# Design notes: a minibinder for the bacterial toxin-family enzyme VapC

The target was Ribonuclease VapC, from bacteria.

Target sequence: MKIDSPFLLDTNILIYAADSEFEFHFKAKEIRDNATNGKIEAYITPQVLAEFYSTITSSKRVNNPLTPELAKTEVENYLSTPLKMIFIKENTVKRAVELAVRHRLTGAKIFDALLAATMLDNRIYTICTFNDSDFSKFTGIKVINPTAIT

Starting binder: SRYARLFERFERRLREAADAGDPFELALAFHDSVRDLRREFPGDEDAEAVAREMRRLYEEERERIRQ

Predicted structure:
Amino acid sequence: MKIDSPFLLDTNILIYAADSEFEFHFKAKEIRDNATNGKIEAYITPQVLAEFYSTITSSKRVNNPLTPELAKTEVENYLSTPLKMIFIKENTVKRAVELAVRHRLTGAKIFDALLAATMLDNRIYTICTFNDSDFSKFTGIKVINPTAIT
Amino acid sequence: SRYARLFERFERRLREAADAGDPFELALAFHDSVRDLRREFPGDEDAEAVAREMRRLYEEERERIRQ
Repeated sequence: MKIDSPFLLDTNILIYAADSEFEFHFKAKEIRDNATNGKIEAYITPQVLAEFYSTITSSKRVNNPLTPELAKTEVENYLSTPLKMIFIKENTVKRAVELAVRHRLTGAKIFDALLAATMLDNRIYTICTFNDSDFSKFTGIKVINPTAIT
Repeated sequence: SRYARLFERFERRLREAADAGDPFELALAFHDSVRDLRREFPGDEDAEAVAREMRRLYEEERERIRQ
């Protein structure tokens, strides 16, 4: 699998890599492993890690939820890797809202705009995600879906 | 023991992950093994004690990698 530019790992990559019963587990795990081993330059955000924690602890969202203590350990594994963390900046939320208005995003979709705005404010222009339709609308963001890589 | 096969498979996966220094493989070995144990022995309190021992061994190996 070849991704030759710096990219952000979207939350669903981390989720699917965490449990072998997910349909896309092996695709997600391959990307996650290359990113966490330092073979490719990859990024995460506090939002991605918080969403990861939220999902893997939720019995409504996963069949095999982790306890808070075990989920903390999973998050700490990501924090101890070569992955680089990027952060919201002073004006990131303003950019996120402008993107949301432009694309008529409402409700929880604001968090997609916030992630895209965080990327743009940190000059990261590629996201790896299984939900490519969520991000393809944002000008300046290239989307790589692991199922489309041959 | 009736849990021996699952526990020995867990220990092998855990040792392989520990030898590779890979905390994500440690976590996957633990998560998959506890899931399999609970699926085979649902509601079994002795199986839950085995799951607690799996957790203890996982945490021990994870700490060694961190150092």

The binding outcomes in these notes were inferred from how well predicted structures scored at the interface, so structures and outcomes alike are computed, not measured.

## 1. D32R, Y58F, R62Q

Status of D32R, Y58F and R62Q: predicted affinity fell sharply versus the best design so far, which was still the start. Asp32, on the binder's second helix, had hydrogen-bonded to the target's Ser20 while sitting close to the like-charged Asp19. On the third helix, Tyr58 had only grazed the target around Leu70 and Asn77, and Arg62 had packed against Thr73 and hydrogen-bonded to Asn77. With all three changed, the model no longer placed the binder with confidence, so there were no new contacts to read. The trial could not show which mutation did the damage. None was kept.

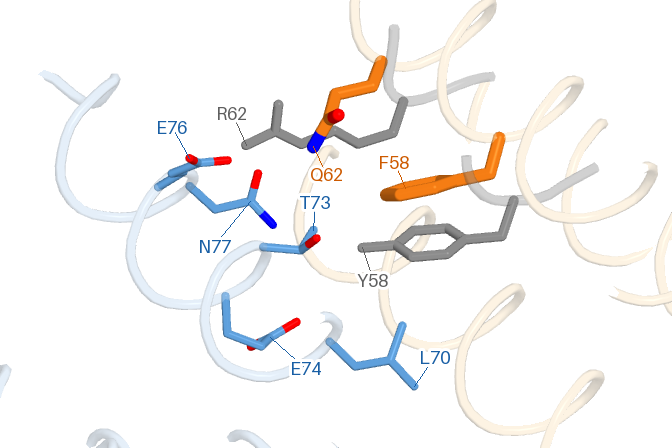
Close-up of R62Q and Y58F near target residues Leu70, Thr73, Glu74, Glu76 and Asn77, with the old side chains in gray, the new ones in orange and the target's residues in blue. Only one of the repeated predictions is pictured each time, with dashes for its possible hydrogen bonds; the discussion ignores those that don't recur across predictions.

## 2. L28F

The L28F variant's predicted affinity for the target decreased by a large margin. Leu28 sits on the second helix, where it had packed against the target's Asp19, His25 and Lys29. With phenylalanine there, the predicted complex lost its reliable arrangement. Phenylalanine is just as greasy but bulkier, so a likely reason is that this spot had little room for the larger ring. The starting design was retained.

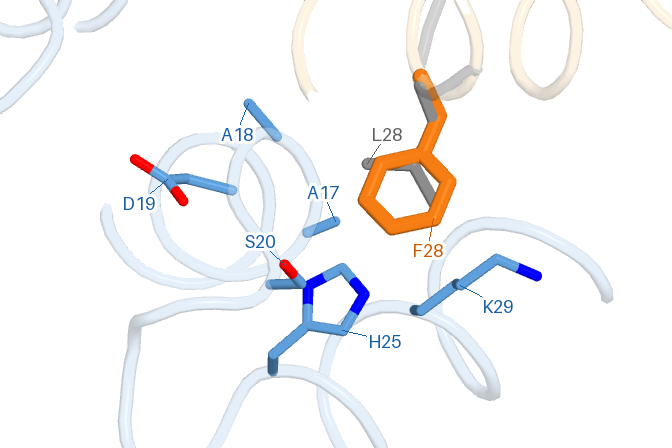
Close-up of L28F with target residues Ala17, Ala18, Asp19, Ser20, His25 and Lys29.

## 3. E25D

Here's my read on E25D: probably a gain in affinity, going by the prediction. Residue 25 is on the second helix. Glu25 had formed a salt bridge with the target's Lys29 while lying near Asp33, which carries the same negative charge. Asp25 kept both relationships, as expected from a shorter side chain with the same charge. Elsewhere, the side chain of the binder's His31 gained a hydrogen bond to the backbone of the target's Asn64. That extra bond may have contributed, though the contacts at position 25 itself hardly explain the gain. E25D was carried forward.

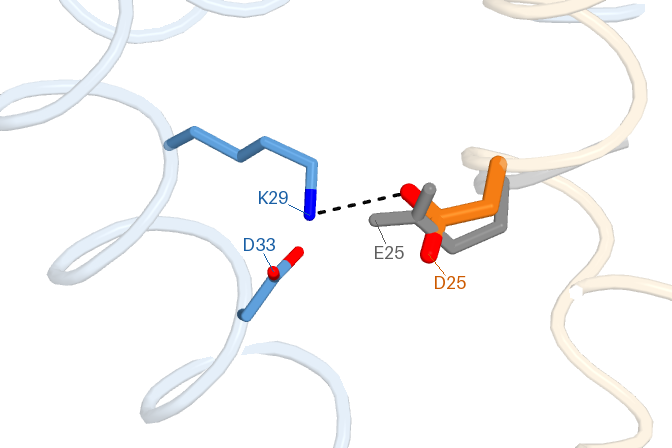
Close-up of E25D with target residues Lys29 and Asp33.

## 4. F24M

Binding to the target after F24M: much reduced, tentatively, in the prediction. Phe24, on the second helix, had covered a broad patch of the target made up of Arg32, Thr36, Asn77, Tyr78 and Thr81. The methionine variant gave no dependable placement. Methionine is hydrophobic but has no aromatic ring, and the loss of that flat surface is a plausible reason. Phe24 stayed.

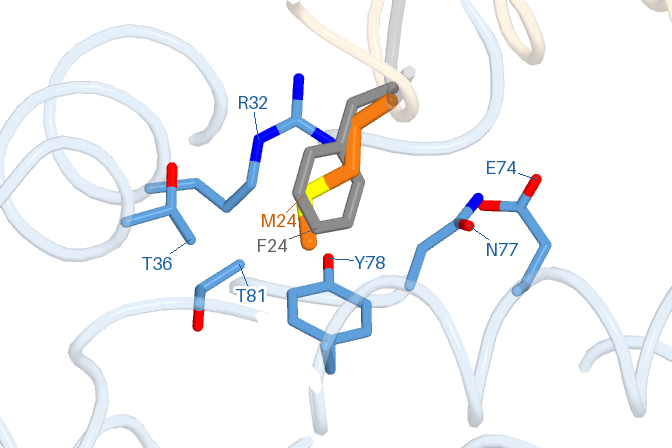
Close-up of F24M with target residues Arg32, Thr36, Glu74, Asn77, Tyr78 and Thr81.

## 5. L28M

Status of L28M: predicted affinity diminished versus the best design so far, plainly but not drastically. Leu28 had packed on the target's Asp19, His25 and Lys29. Met28 still lay against His25 and Lys29 but lost Asp19. Although both side chains are hydrophobic, the narrower contact probably accounts for some of the drop. Leu28 was kept.

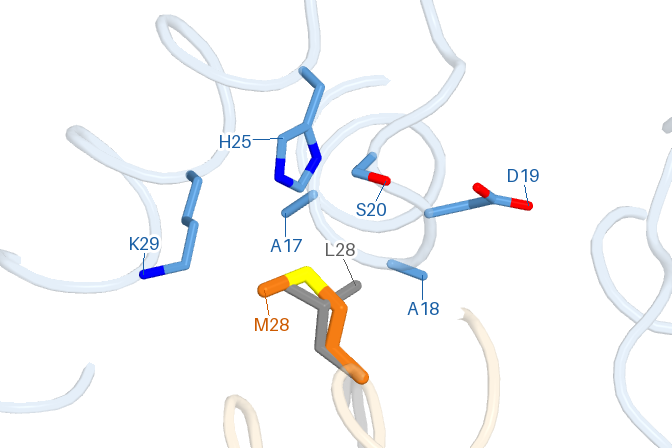
Close-up of L28M with target residues Ala17, Ala18, Asp19, Ser20, His25 and Lys29.

## 6. F30A

The F30A variant's affinity for the target was maintained, according to the model. Phe30, on the second helix, had rested against the target's Leu70, and Ala30 made no lasting contact. Two neighbors in the binder moved closer: Ala27 packed against Glu74, and Tyr58 hydrogen-bonded to Thr73. Those new contacts may have offset the lost hydrophobic one. With no predicted advantage, the mutation was not adopted, and Phe30 remained.

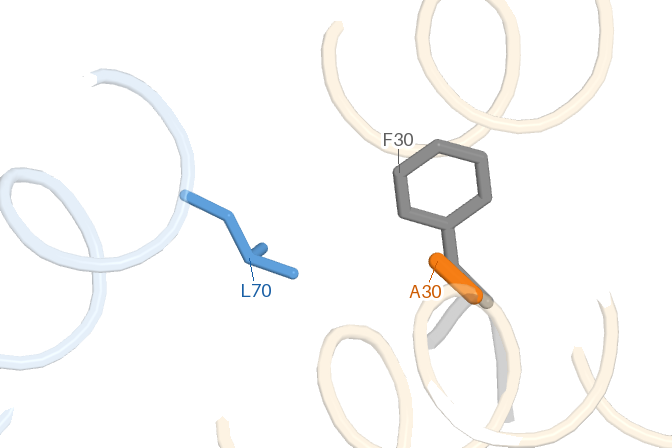
Close-up of F30A with target residue Leu70.

## 7. F24N

Here's my read on F24N: probably a large loss in affinity, again by prediction. Asn24 still packed on the target's Arg32 and Tyr78, but contact with Thr36, Asn77 and Thr81 was gone. Some new polar contacts appeared nearby: the binder's Asp22 hydrogen-bonded to Thr36, Pro23 used its backbone to hydrogen-bond to Asn77, and Asp25 formed a salt bridge with Arg32. His31, however, lost its bond to the backbone of Asn64. The likely lesson is that a small polar side chain could not replace the broad aromatic contact, even with those additions. Phe24 stayed.

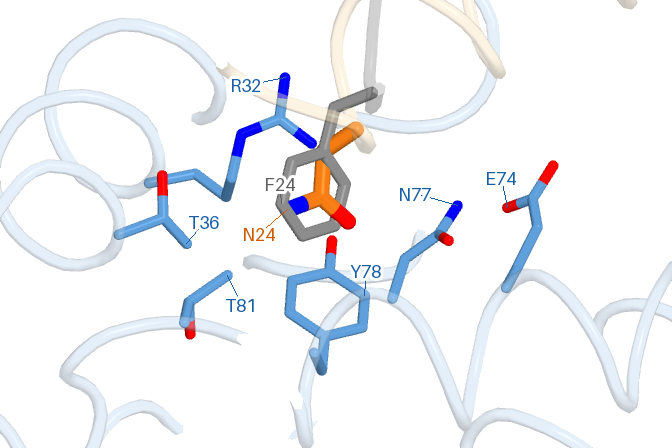
Close-up of F24N with target residues Arg32, Thr36, Glu74, Asn77, Tyr78 and Thr81.

## 8. F24M, A27Y, R35F

Binding to the target after F24M, A27Y and R35F: strongly reduced, tentatively, in the prediction. All three positions lie on the second helix. Phe24 had its broad contact, Ala27 only brushed the target's Leu70 and Glu74, and Arg35 formed salt bridges with Asp19 and Glu21. The triple variant had no trustworthy pose. F24M had already fared badly alone, while R35F removed a positive charge facing two negative ones. The separate effects of A27Y and R35F remained unknown, and none of the three was adopted.

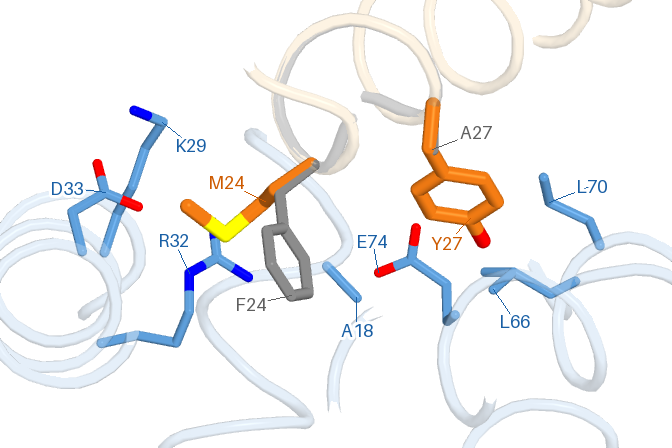
Close-up of F24M and A27Y, with the variant laid onto the earlier design's pose, near target residues Ala18, Lys29, Arg32, Asp33, Leu66, Leu70 and Glu74.

## 9. F24K

Status of F24K: predicted affinity fell far below that of the best design so far. Lysine replaced the ring of Phe24 with a flexible, positively charged chain, and the model found no stable placement. The charge was probably a poor match for a site that includes the target's Arg32, also positive. Phe24 was retained.

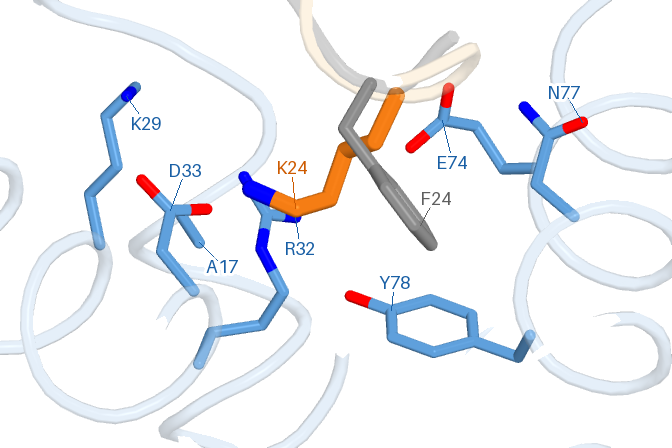
Close-up of F24K, with the variant laid onto the earlier design's pose, near target residues Ala17, Lys29, Arg32, Asp33, Glu74, Asn77 and Tyr78.

## 10. F24L

The F24L variant's affinity for the target decreased greatly in the prediction. Leucine kept position 24 hydrophobic but gave up the aromatic ring, and confidence in the binding arrangement collapsed. As with methionine, greasiness alone was apparently not enough. Phe24 was kept.

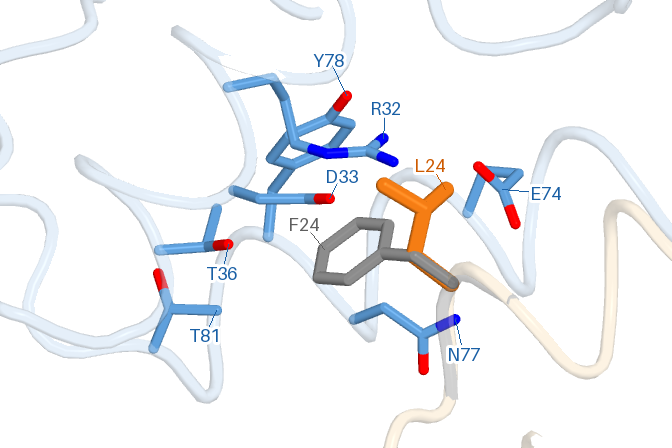
Close-up of F24L, with the variant laid onto the earlier design's pose, near target residues Arg32, Asp33, Thr36, Glu74, Asn77, Tyr78 and Thr81.

## 11. F24L, H31N, R55H

Here's my read on F24L, H31N and R55H: probably a loss in affinity, a plain one in the prediction. This time the pose was readable. Leu24 packed on the target's Arg32, Thr36, Glu74, Asn77 and Tyr78, but not Thr81. On the same helix, His31 had hydrogen-bonded to Asp19 and to the backbone of Asn64; Asn31 made neither bond and only skimmed Leu66 and Leu70. On the third helix, His55 packed against Leu70, where Arg55 had made just a faint contact with Glu69. The binder also gained an Asp25 salt bridge with Arg32 and a Tyr58 hydrogen bond to Asn77. The lost His31 bonds may have outweighed these gains, but the mutations came together and their shares cannot be separated. None was kept.

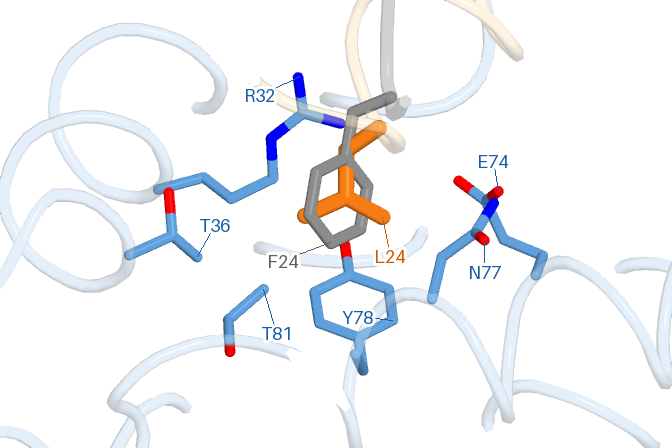
Close-up of F24L with target residues Arg32, Thr36, Glu74, Asn77, Tyr78 and Thr81.

## 12. Y58F

Binding to the target after Y58F: improved, tentatively, in the prediction. Tyr58, on the third helix, had packed on the target's Leu70, and Phe58 did the same. The mutation removed only a hydroxyl group, which may have suited a hydrophobic neighbor such as leucine, though the unchanged contact list does not establish this. Y58F had also been part of the failed first trial; on its own, it looked favorable. It joined E25D in the best design so far.

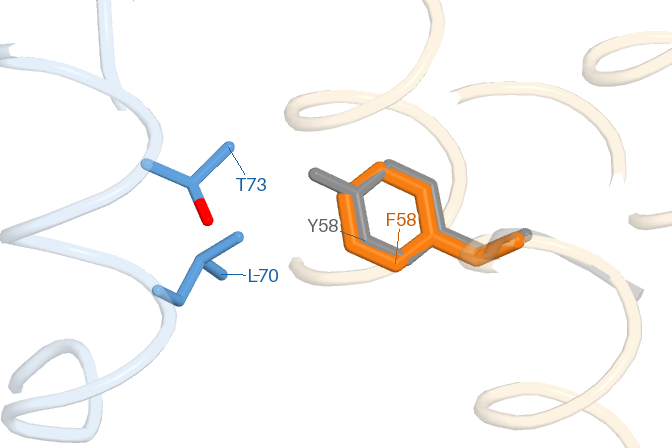
Close-up of Y58F with target residues Leu70 and Thr73.

## 13. F24M

Status of F24M, now with Phe58 in place: predicted affinity dropped heavily versus the best design so far. Once again the model could not settle on a binding pose. The change at position 58 had not made methionine an acceptable substitute for Phe24, which fits the idea that the ring matters here. Phe24 remained.

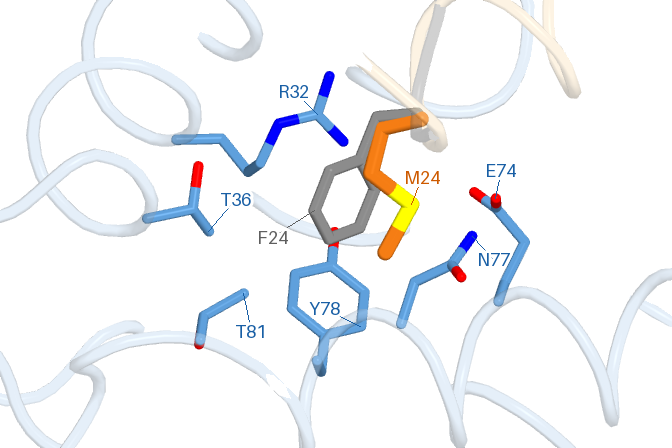
Close-up of F24M, with the variant laid onto the earlier design's pose, near target residues Arg32, Thr36, Glu74, Asn77, Tyr78 and Thr81.

## 14. L28E

The L28E variant's affinity for the target decreased plainly in the model. Glu28 gained a salt bridge with the target's Lys29 but gave up Leu28's packing on Asp19 and His25. Elsewhere, His31 lost its hydrogen bond to Asp19, and Asp32 lost one to the backbone of Ser20. One new charge pair probably did not repay the lost contacts. Leu28 was kept.

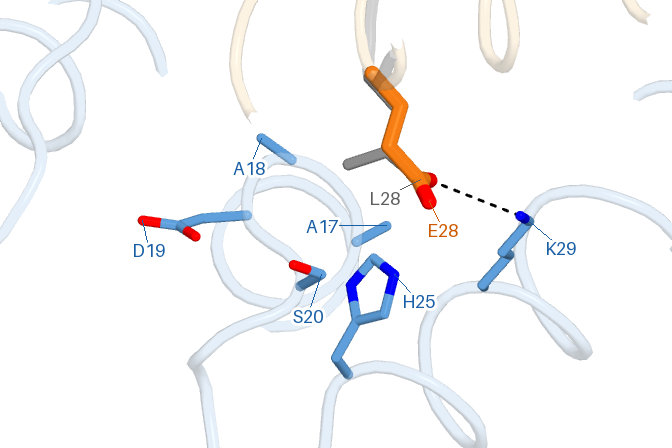
Close-up of L28E with target residues Ala17, Ala18, Asp19, Ser20, His25 and Lys29.

## 15. A27V, R62H, R66M

Here's my read on A27V, R62H and R66M: probably a gain in affinity, as predicted. On the second helix, Val27 packed firmly on the target's Leu70 and Glu74, which Ala27 had scarcely reached. On the third, Arg62 had packed on Thr73 and paired with Glu76; His62 kept Thr73 and exchanged the salt bridge for a hydrogen bond to Asn77. Met66 came lightly into contact with Asn77 and Ser80, where Arg66 had made no steady contact. Phe24 also reached Glu74, and Pro23's backbone bonded to Asn77. The hydrogen bonds from His31 to Asp19 and from Asp32 to the backbone of Ser20 were lost. Added hydrophobic contact is a reasonable explanation, but no single mutation can claim the gain. All three were carried forward.

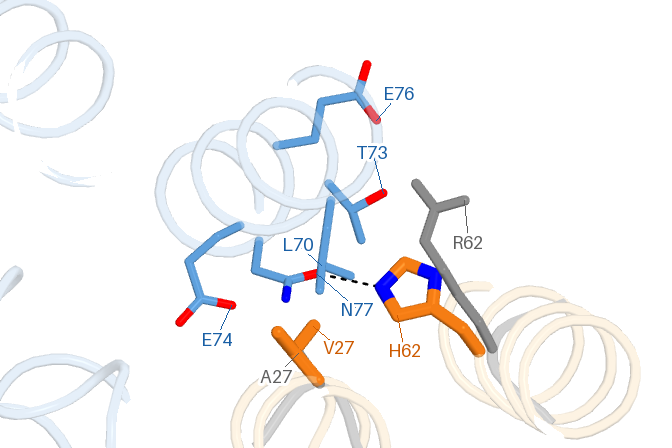
Close-up of A27V and R62H with target residues Leu70, Thr73, Glu74, Glu76 and Asn77.

## 16. F24L

Binding to the target after F24L: reduced, tentatively and plainly, in the prediction. In this background, Leu24 held on to the target's Arg32, Thr36, Glu74, Asn77 and Tyr78, losing only Thr81. Asp25 gained a salt bridge with Arg32, but His31 no longer packed on Leu70. With so much contact preserved, the missing aromatic ring is the likeliest reason for the drop. Phe24 stayed.

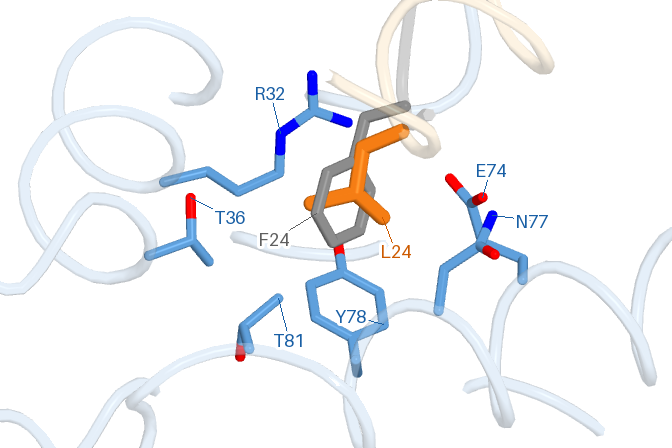
Close-up of F24L with target residues Arg32, Thr36, Glu74, Asn77, Tyr78 and Thr81.

## 17. D25I, D32N, R39W

Status of D25I, D32N and R39W: predicted affinity fell steeply versus the best design so far. All three lie on the second helix. Ile25 merely grazed the target's Lys29, which Asp25 had held in a salt bridge. Asn32 kept the hydrogen bond to Ser20 and removed the negative charge near Asp19. Trp39 made no steady contact, whereas Arg39 had paired with Glu21 and hydrogen-bonded to Asn64. Losing two salt bridges is a plausible cause, though the mutations were not tested separately. None was adopted.

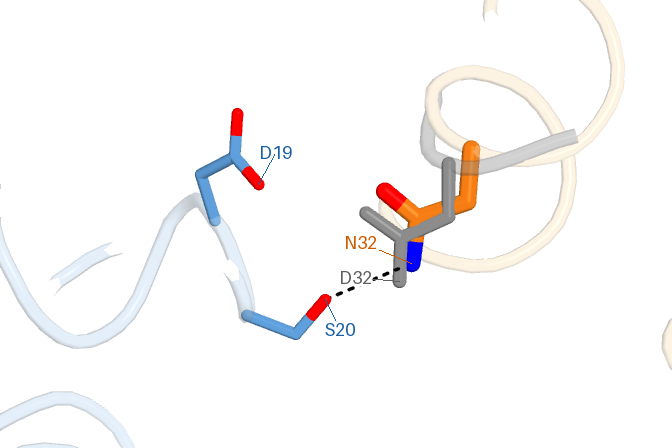
Close-up of D32N with target residues Asp19 and Ser20.

## The final design

The best design overall carried E25D, Y58F, A27V, R62H and R66M, and its predicted affinity was far higher than the start's.

Final binder: SRYARLFERFERRLREAADAGDPFDLVLAFHDSVRDLRREFPGDEDAEAVAREMRRLFEEEHERIMQ

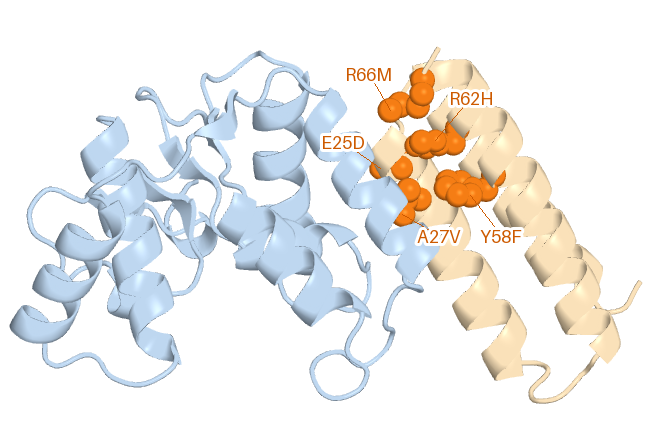
The whole final complex, with the target in pale blue, the binder in pale orange and the side chains that differ from the start shown as orange spheres.

## What this target wants from a binder

The predictions favor a second helix that carries most of the interface, supported by the third. Position 24 calls for phenylalanine: leucine, methionine, asparagine and lysine all scored worse against the patch around the target's Arg32, Thr36, Asn77 and Tyr78. Position 28 favors leucine, since phenylalanine, methionine and glutamate all lost ground.

At position 25, a short acidic side chain facing the target's Lys29 looks best. Arg35 and Arg39 suit the acidic Asp19 and Glu21, so keeping their positive charge seems prudent, although each was replaced only alongside other mutations. The same caution applies to His31, which reaches Asn64, and to Asp32, which bonds to Ser20.

Near the target's Leu70, phenylalanine at position 58 is favored, while position 30 tolerated alanine. Valine at 27, histidine at 62 and methionine at 66 are supported only as a group. The main things to avoid are losing the ring at 24, changing the leucine at 28, and trading away several charged contacts at once.